# Side-chain swaps in a minibinder for an Actinomadura four helix bundle protein

Target, a four helix bundle protein from unclassified Actinomadura: MTCTGVEPVETAVLDVRLREHHRRCLPALSRLRMLAKDGWETKVDVRAATAEVMGELSAAESILLAALAGNVRRDALANFLGRRVNRLAIVAEHAAATADAKDLPALRRLLYQFHALAEAMWKVQLSLQTPNP

Starting minibinder: MIRYRLKDIKNFYELDEFLDIIDEELDEEGYGYYYVKKKGKHYWIGIKSKDLDDEELEEFLERQLRKLKRRIRRR

Modelled complex:
Amino acid sequence: MTCTGVEPVETAVLDVRLREHHRRCLPALSRLRMLAKDGWETKVDVRAATAEVMGELSAAESILLAALAGNVRRDALANFLGRRVNRLAIVAEHAAATADAKDLPALRRLLYQFHALAEAMWKVQLSLQTPNP
Amino acid sequence: MIRYRLKDIKNFYELDEFLDIIDEELDEEGYGYYYVKKKGKHYWIGIKSKDLDDEELEEFLERQLRKLKRRIRRR
């Protein structure tokens, strides 16, 4: 079965929705980045800021998974995204648990994993634009 | 699906490096997932793949652990 892809309006709506969730991450990400830059001079609740970002990224993931409905690669792409979300959760729990010890390497790994998940979502979005029967 | 105790992983940073190795292999395969839990002093990994049975998954994990041990020894 061959599907010639997503309608232009659907692609534009998907892009707008995903960008909105990523934009909503920016305040919490900014707080986390400032903490890493200033070496804990800025007071930041790492667990709370992480939860804000993860909440928005989980919503973005749900939108992508819904957009994958009927795609022959849906299971593979869902597993890929799920691995990245799970990896972020593992790193996030460690960073939150070691925030009182000012564990800068853990905070930097958390920030890296947020970027890695965003990149994974972008790759999945590109896959919707270039179907591979 | 298997659950496997990672008894030789001593801290988070070794776990993090191990999961880098796992992700590289699973990204190439496309069809596996895992979760990690800490129970007491040890990390546990649960892993499932569409194409691998339990014995093959255990062998897969042991291969990746050997890669990790070689990387640690080379530092």
């Amino acid at each position: 079965m061959t599907c010639t892809g997503v309608e232009p309006v659907e692609t534009a709506v998907l892009d707008v929705r995903l960008r909105e969730h990523h934009r909503r991450c920016l305040p919490a990400l900014s707080r986390l980045r400032m903490l890493a830059k200033d070496g804990w001079e800025t007071k930041v609740d790492v667990r709370a800021a992480t939860a804000e970002v993860m909440g928005e990224l989980s919503a973005a993931e749900s939108i992508l998974l819904a957009a994958l409905a009927g795609n022959v690669r849906r299971d593979a792409l869902a597993n890929f995204l799920g691995r990245r979300v799970n990896r972020l959760a593992i790193v996030a729990e460690h960073a939150a648990a070691t925030a009182d010890a000012k564990d800068l390497p853990a905070l930097r790994r958390l920030l890296y994993q947020f970027h890695a998940l965003a990149e994974a979502m972008w790759k999945v979005q590109l896959s919707l634009q270039t179907p591979n029967p | 699906m298997i659950r496997y105790r990672l008894k030789d992983i001593k801290n988070f940073y070794e776990l993090d490096e191990f999961l880098d190795i796992i992700d590289e292999e699973l990204d190439e395969e496309g069809y596996g997932y895992y979760y990690v839990k800490k129970k007491g002093k040890h990390y546990w990994i649960g892993i499932k793949s569409k194409d691998l049975d339990d014995e093959e998954l255990e062998e897969f994990l042991e291969r990746q652990l050997r890669k990790l041990k070689r990387r640690i020894r080379r530092r």

All structures and binding effects here are predicted; none are measured.

## Variant 1

Is swapping binder tyrosine 34 to lysine predicted to help, hurt or be neutral? It hurts, so the parent sequence, the best design so far, stays.

On the second strand, Tyr34 lies against target Arg83 and makes a backbone hydrogen bond to Asn86. Lysine only grazes Asn86, and neighboring contacts disappear. A positive charge probably suits this arginine-rich surface poorly.

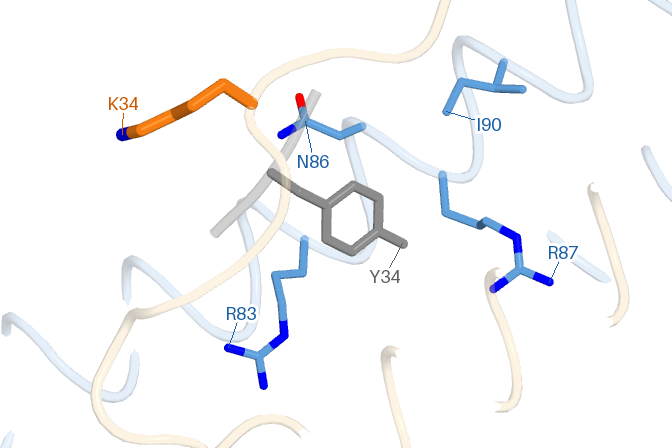
Tyrosine 34 (gray) to lysine (orange), with target Arg83, Asn86, Arg87 and Ile90 (blue). Throughout, dashed lines are the polar contacts of just the one model drawn; a bond that most other predictions lack is treated as absent in the text.

## Variant 2

True or false: swapping phenylalanine 12 to glutamine and tyrosine 31 to phenylalanine is predicted to favor binding. False; it strongly disfavors it.

Phe12, in the first helix, nestles against target Ile90, Val91 and His94, while loop residue Tyr31 meets target Ala76. The variant has no reliable placement. Putting a polar amide on a hydrophobic patch may be responsible, but neither swap is isolated.

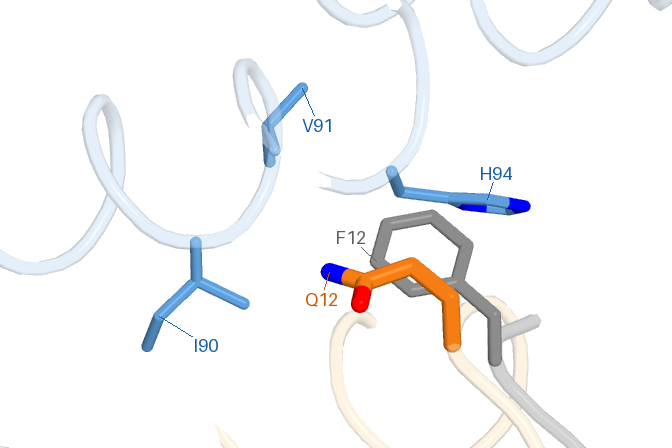
Phenylalanine 12 to glutamine, with target Ile90, Val91 and His94.

## Variant 3

By your best estimate, does swapping leucine 26 to lysine and tyrosine 34 to glycine strengthen, weaken or preserve binding? It greatly weakens it, by this prediction.

Both original side chains rest on target Arg83. Lys26, in the first helix, finds no lasting partner, Gly34 merely brushes target Asn86, and the binder shifts. Losing the packing around Arg83 is a plausible cause.

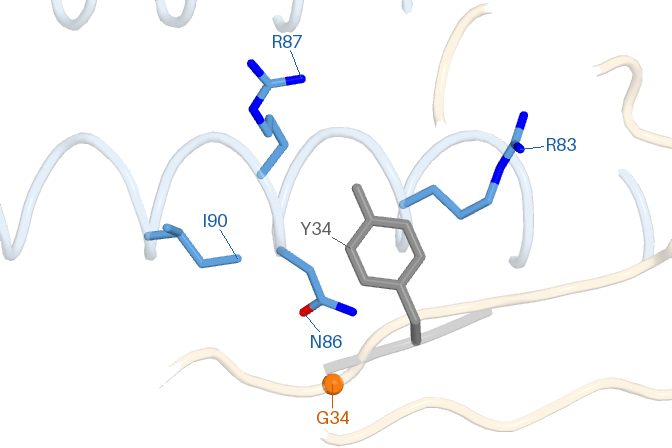
Tyrosine 34 to glycine, with target Arg83, Asn86, Arg87 and Ile90.

## Variant 4

How would you rate aspartate 16 to glutamine with tyrosine 35 to phenylalanine? The pair helps predicted binding and is carried into the parent sequence.

In the first helix, Asp16 forms salt bridges with target Arg87 and Arg109. Glutamine instead hydrogen-bonds to Arg87 and lies along Arg109, perhaps fitting better through its longer reach. Strand position 35 only skims target Asn86 with either ring. Neither swap can take sole credit.

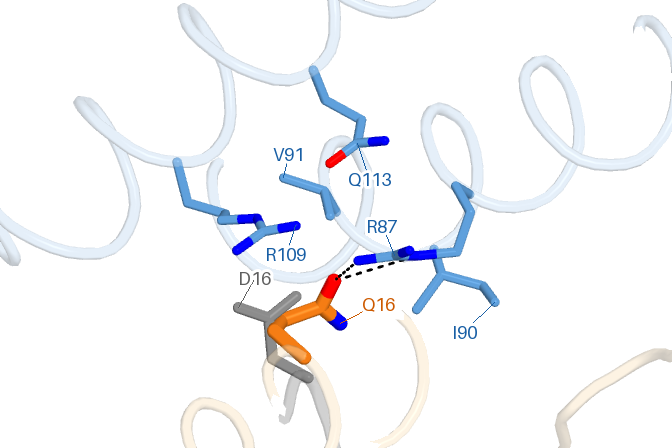
Aspartate 16 to glutamine, with target Arg87, Ile90, Val91, Arg109 and Gln113.

## Variant 5

True or false: relative to the new parent sequence, tyrosine 31 to leucine should favor binding. False; it is predicted to disfavor it.

Tyr31 now has only glancing contact with target Arg83, whereas leucine makes a backbone hydrogen bond there. Binder Lys50 gains a salt bridge to target Asp75, but binder Asp20 loses its bridge to target Arg109. The local contacts do not explain the decline.

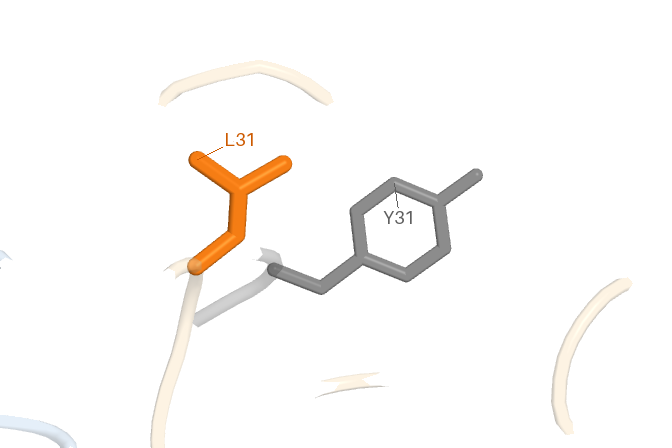
Tyrosine 31 to leucine, with no target residue near enough to draw.

## Variant 6

Would you expect glycine 32 to serine with valine 36 to glutamate to strengthen, weaken or preserve binding? The prediction is a large weakening.

Loop residue Gly32 trades its backbone hydrogen bond to target Arg83 for serine packing against Asn79. On the strand, Val36 covers target Ile90, but glutamate holds no contact, possibly because charge suits that nonpolar spot badly. Despite gains elsewhere, binder Leu26 and Asp27 also lose contacts with Arg83.

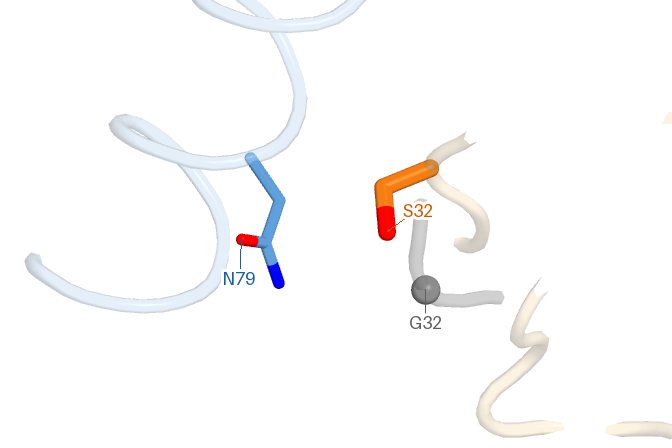
Glycine 32 to serine, with target Asn79.

## Variant 7

Does phenylalanine 12 to tryptophan with leucine 19 to phenylalanine help, hurt or do neither? It hurts predicted binding badly.

Tryptophan keeps target Val91 and His94 and reaches Ala106 and Arg109. Phe19 still lies on target Arg87 and adds Ile90, though without leucine's backbone hydrogen bond. Broader contact brings no benefit here; the larger side chains may crowd the first helix against the target.

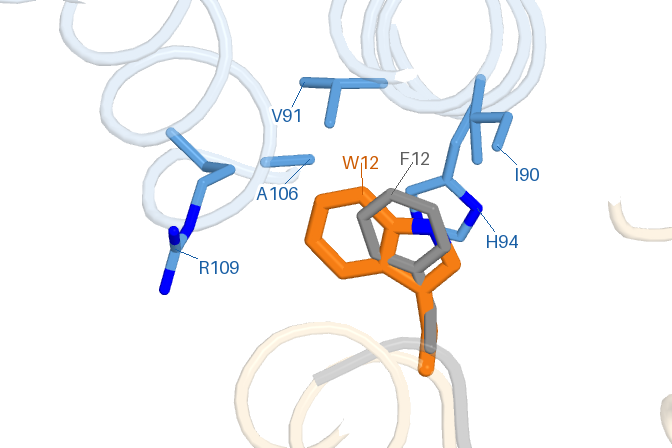
Phenylalanine 12 to tryptophan, with target Ile90, Val91, His94, Ala106 and Arg109.

## Variant 8

True or false: tyrosine 33 to glycine is expected to favor binding. True, and the swap joins the parent sequence.

Strand residue Tyr33 only brushes target Asn79, Gly82, Arg83 and Asn86. With glycine, binder Phe35 settles against Asn86, the backbone hydrogen bond to Asn86 passes from binder Tyr34 to Val36, and binder Asp23 gains a salt bridge to Arg83. Removing the ring apparently lets its neighbors seat better.

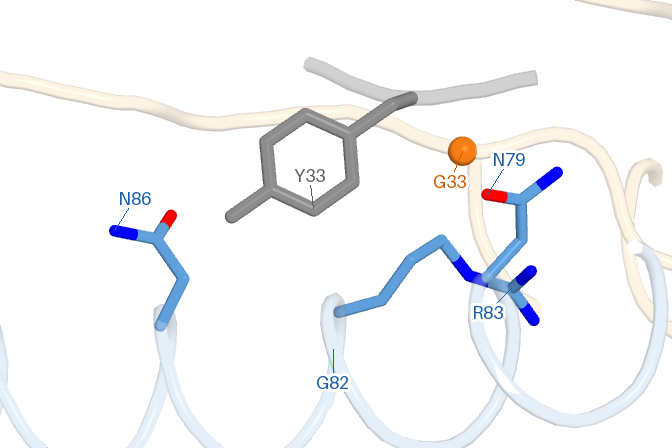
Tyrosine 33 to glycine, with target Asn79, Gly82, Arg83 and Asn86.

## Variant 9

What is your estimate for glutamine 16 to tyrosine with tyrosine 34 to glutamine? Binding weakens sharply, by this prediction.

Tyr16 contacts target Val91 and Arg109 but gives up glutamine's hydrogen bonding to Arg87. Gln34 keeps target Arg83 yet also lets go of Arg87. Both swaps thus loosen the hold on one arginine, which may explain the drop.

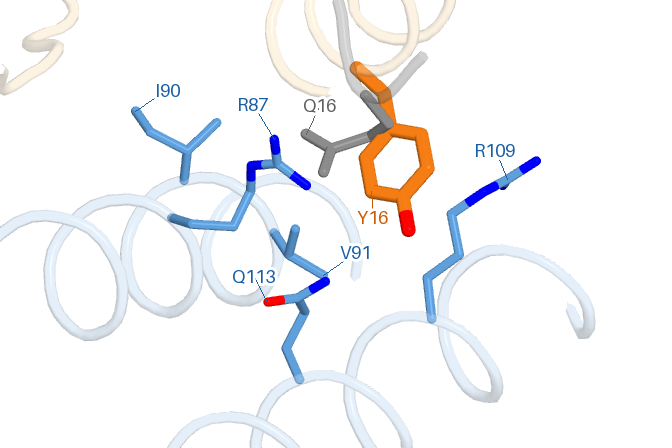
Glutamine 16 to tyrosine, with target Arg87, Ile90, Val91, Arg109 and Gln113.

## Variant 10

Is aspartate 8 to glutamate helpful, harmful or neutral? It is roughly neutral for predicted binding, and the parent sequence stays.

Neither residue at this loop position keeps contact with the target, so a slightly longer side chain of the same charge probably changes little.

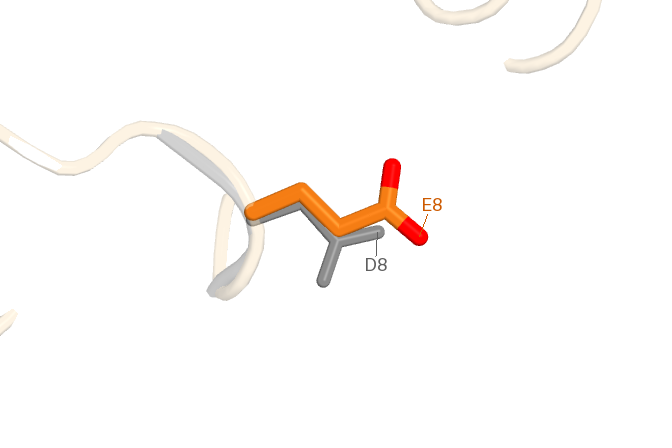
Aspartate 8 to glutamate, with no target residue near enough to draw.

## Variant 11

True or false: phenylalanine 12 to valine with leucine 19 to alanine should favor binding. False; it is predicted to disfavor it heavily.

No dependable bound arrangement emerges. Both replacements are nonpolar but smaller, and may fail to reach the target: Ile90, Val91 and His94 from position 12, and Arg87 from position 19.

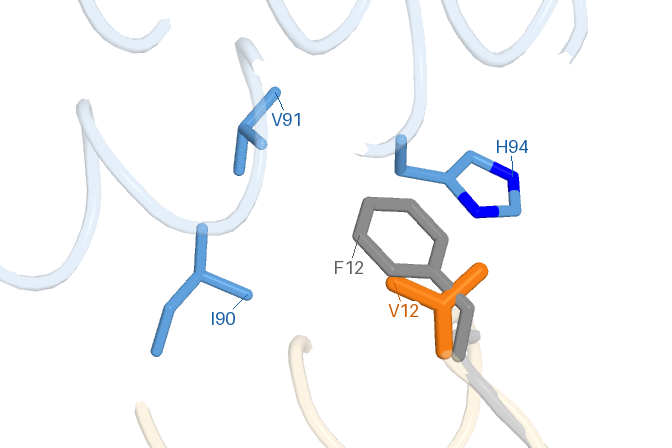
Phenylalanine 12 to valine, overlaid on the parent sequence's pose, with target Ile90, Val91 and His94.

## Variant 12

Can you estimate whether aspartate 20 to serine with tyrosine 31 to asparagine strengthens, weakens or preserves binding? Predicted binding weakens greatly.

Asp20, in the first helix, forms salt bridges to target Arg87 and Arg109; serine manages only a hydrogen bond to Arg87. Asn31 loses tyrosine's packing on target Ala76 and backbone hydrogen bond to Asn79. Either loss could matter.

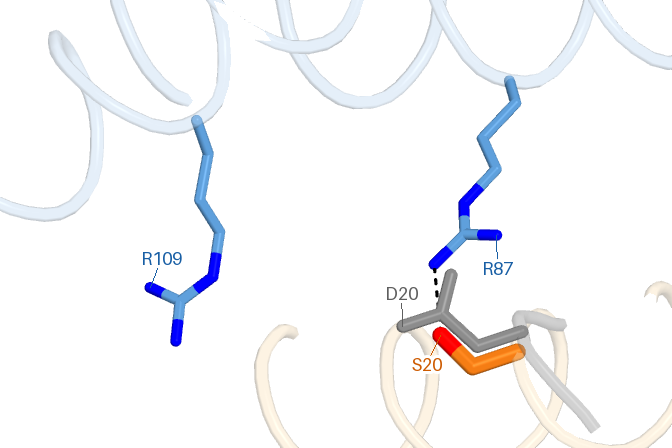
Aspartate 20 to serine, with target Arg87 and Arg109.

## Variant 13

How would you rate tyrosine 34 to histidine? It hurts predicted binding severely.

Histidine still meets target Arg83 but no longer Arg87, and binder Gln16 loses its backbone hydrogen bond to Arg87. Tyrosine's larger ring seems better able to span both arginines, consistent with the losses in the lysine, glycine and glutamine variants.

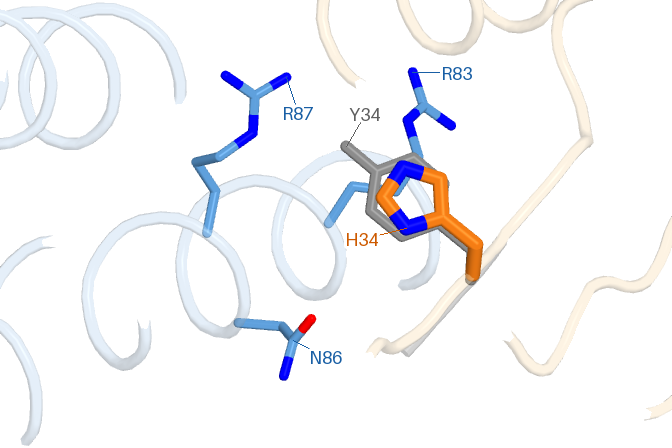
Tyrosine 34 to histidine, with target Arg83, Asn86 and Arg87.

## Variant 14

True or false: tyrosine 13 to arginine with glutamine 16 to phenylalanine is predicted to favor binding. False; it strongly disfavors it.

From the first helix, Tyr13 rests on target Pro105 and hydrogen-bonds to Asp103 and the Ala106 backbone. Arginine keeps none of this. Phe16 lies against target Arg87, Val91 and Gln113, but its ring cannot replace glutamine's hydrogen bonding. The lost polar contacts may outweigh the new packing.

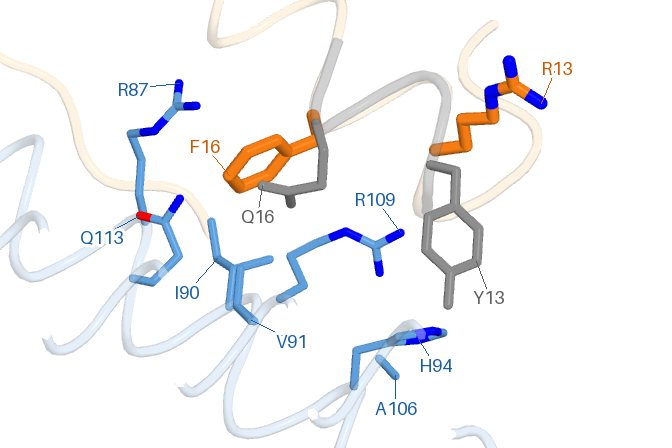
Glutamine 16 to phenylalanine and tyrosine 13 to arginine, with target Arg87, Val91, Ala106, Arg109 and Gln113.

## Variant 15

By your estimate, does aspartate 20 to serine alone strengthen, weaken or preserve binding? It weakens it greatly, by this prediction.

Again, hydrogen bonding to target Arg87 replaces the salt bridges to Arg87 and Arg109. This swap suffices for a large loss without any change at position 31, suggesting that the negative charge matters.

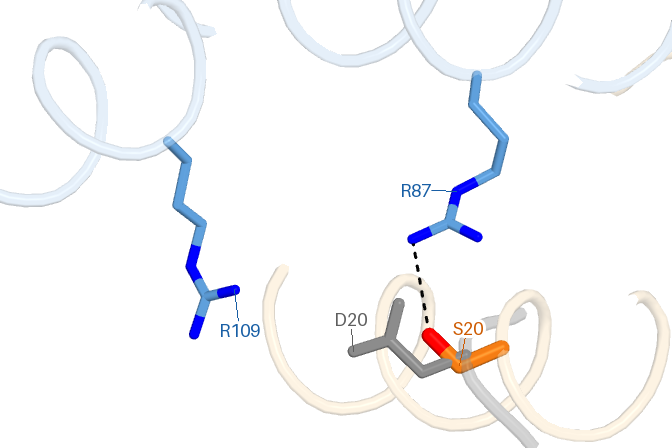
Aspartate 20 to serine on its own, with target Arg87 and Arg109.

## Variant 16

Does aspartate 20 to tyrosine help, hurt or do neither? It hurts predicted binding badly.

The binder's placement becomes uncertain, so new contacts cannot be read. Like serine, tyrosine presumably lacks the charge needed to pair with target Arg87 and Arg109.

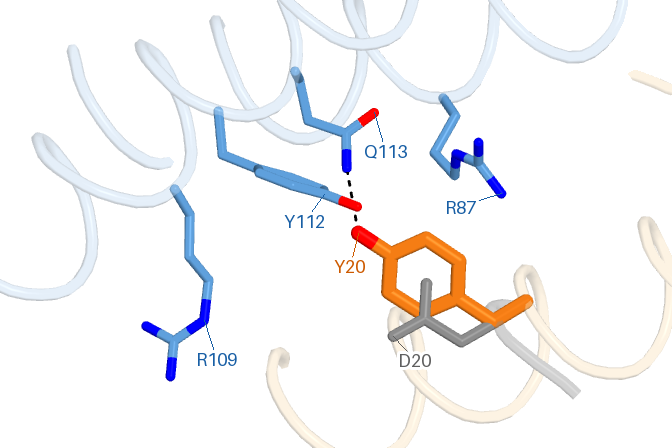
Aspartate 20 to tyrosine, with target Arg87, Arg109, Tyr112 and Gln113.

## What the predictions favor

The best design is variant 8, carrying aspartate 16 to glutamine, tyrosine 33 to glycine and tyrosine 35 to phenylalanine. It is predicted to bind far better than the start, with a confidently modelled interface.

Its sequence: MIRYRLKDIKNFYELQEFLDIIDEELDEEGYGGYFVKKKGKHYWIGIKSKDLDDEELEEFLERQLRKLKRRIRRR

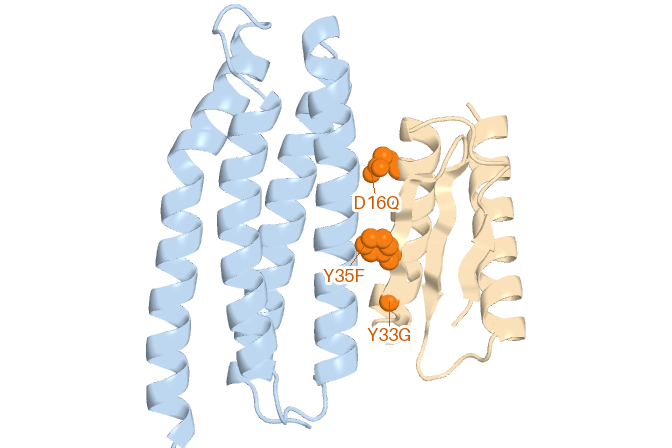
The final complex, with the target pale blue, the binder pale orange and the changed side chains as orange spheres.

The predictions favor acidic binder residues facing the target's arginines: Asp20 against Arg87 and Arg109, and Asp23 and Asp27, neither swapped here, against Arg83 and Arg84. Binder Tyr34 spans target Arg83 and Arg87, while Gly33 appears to leave room for the strand to meet target Asn86.

Evidence from paired swaps also supports binder Phe12 and Val36 on the hydrophobic patch around target Ile90, leucines at 19 and 26 along the arginines, Tyr13 by target Pro105, and a neutral hydrogen-bonding amide at 16. The binder's loop fares best with Tyr31 and Gly32.

The changes to avoid, by these predictions, are removing the charge at binder position 20, replacing Tyr34, resizing positions 12 and 19 together, and probably placing rings at 16 or positive charges near the target's arginines.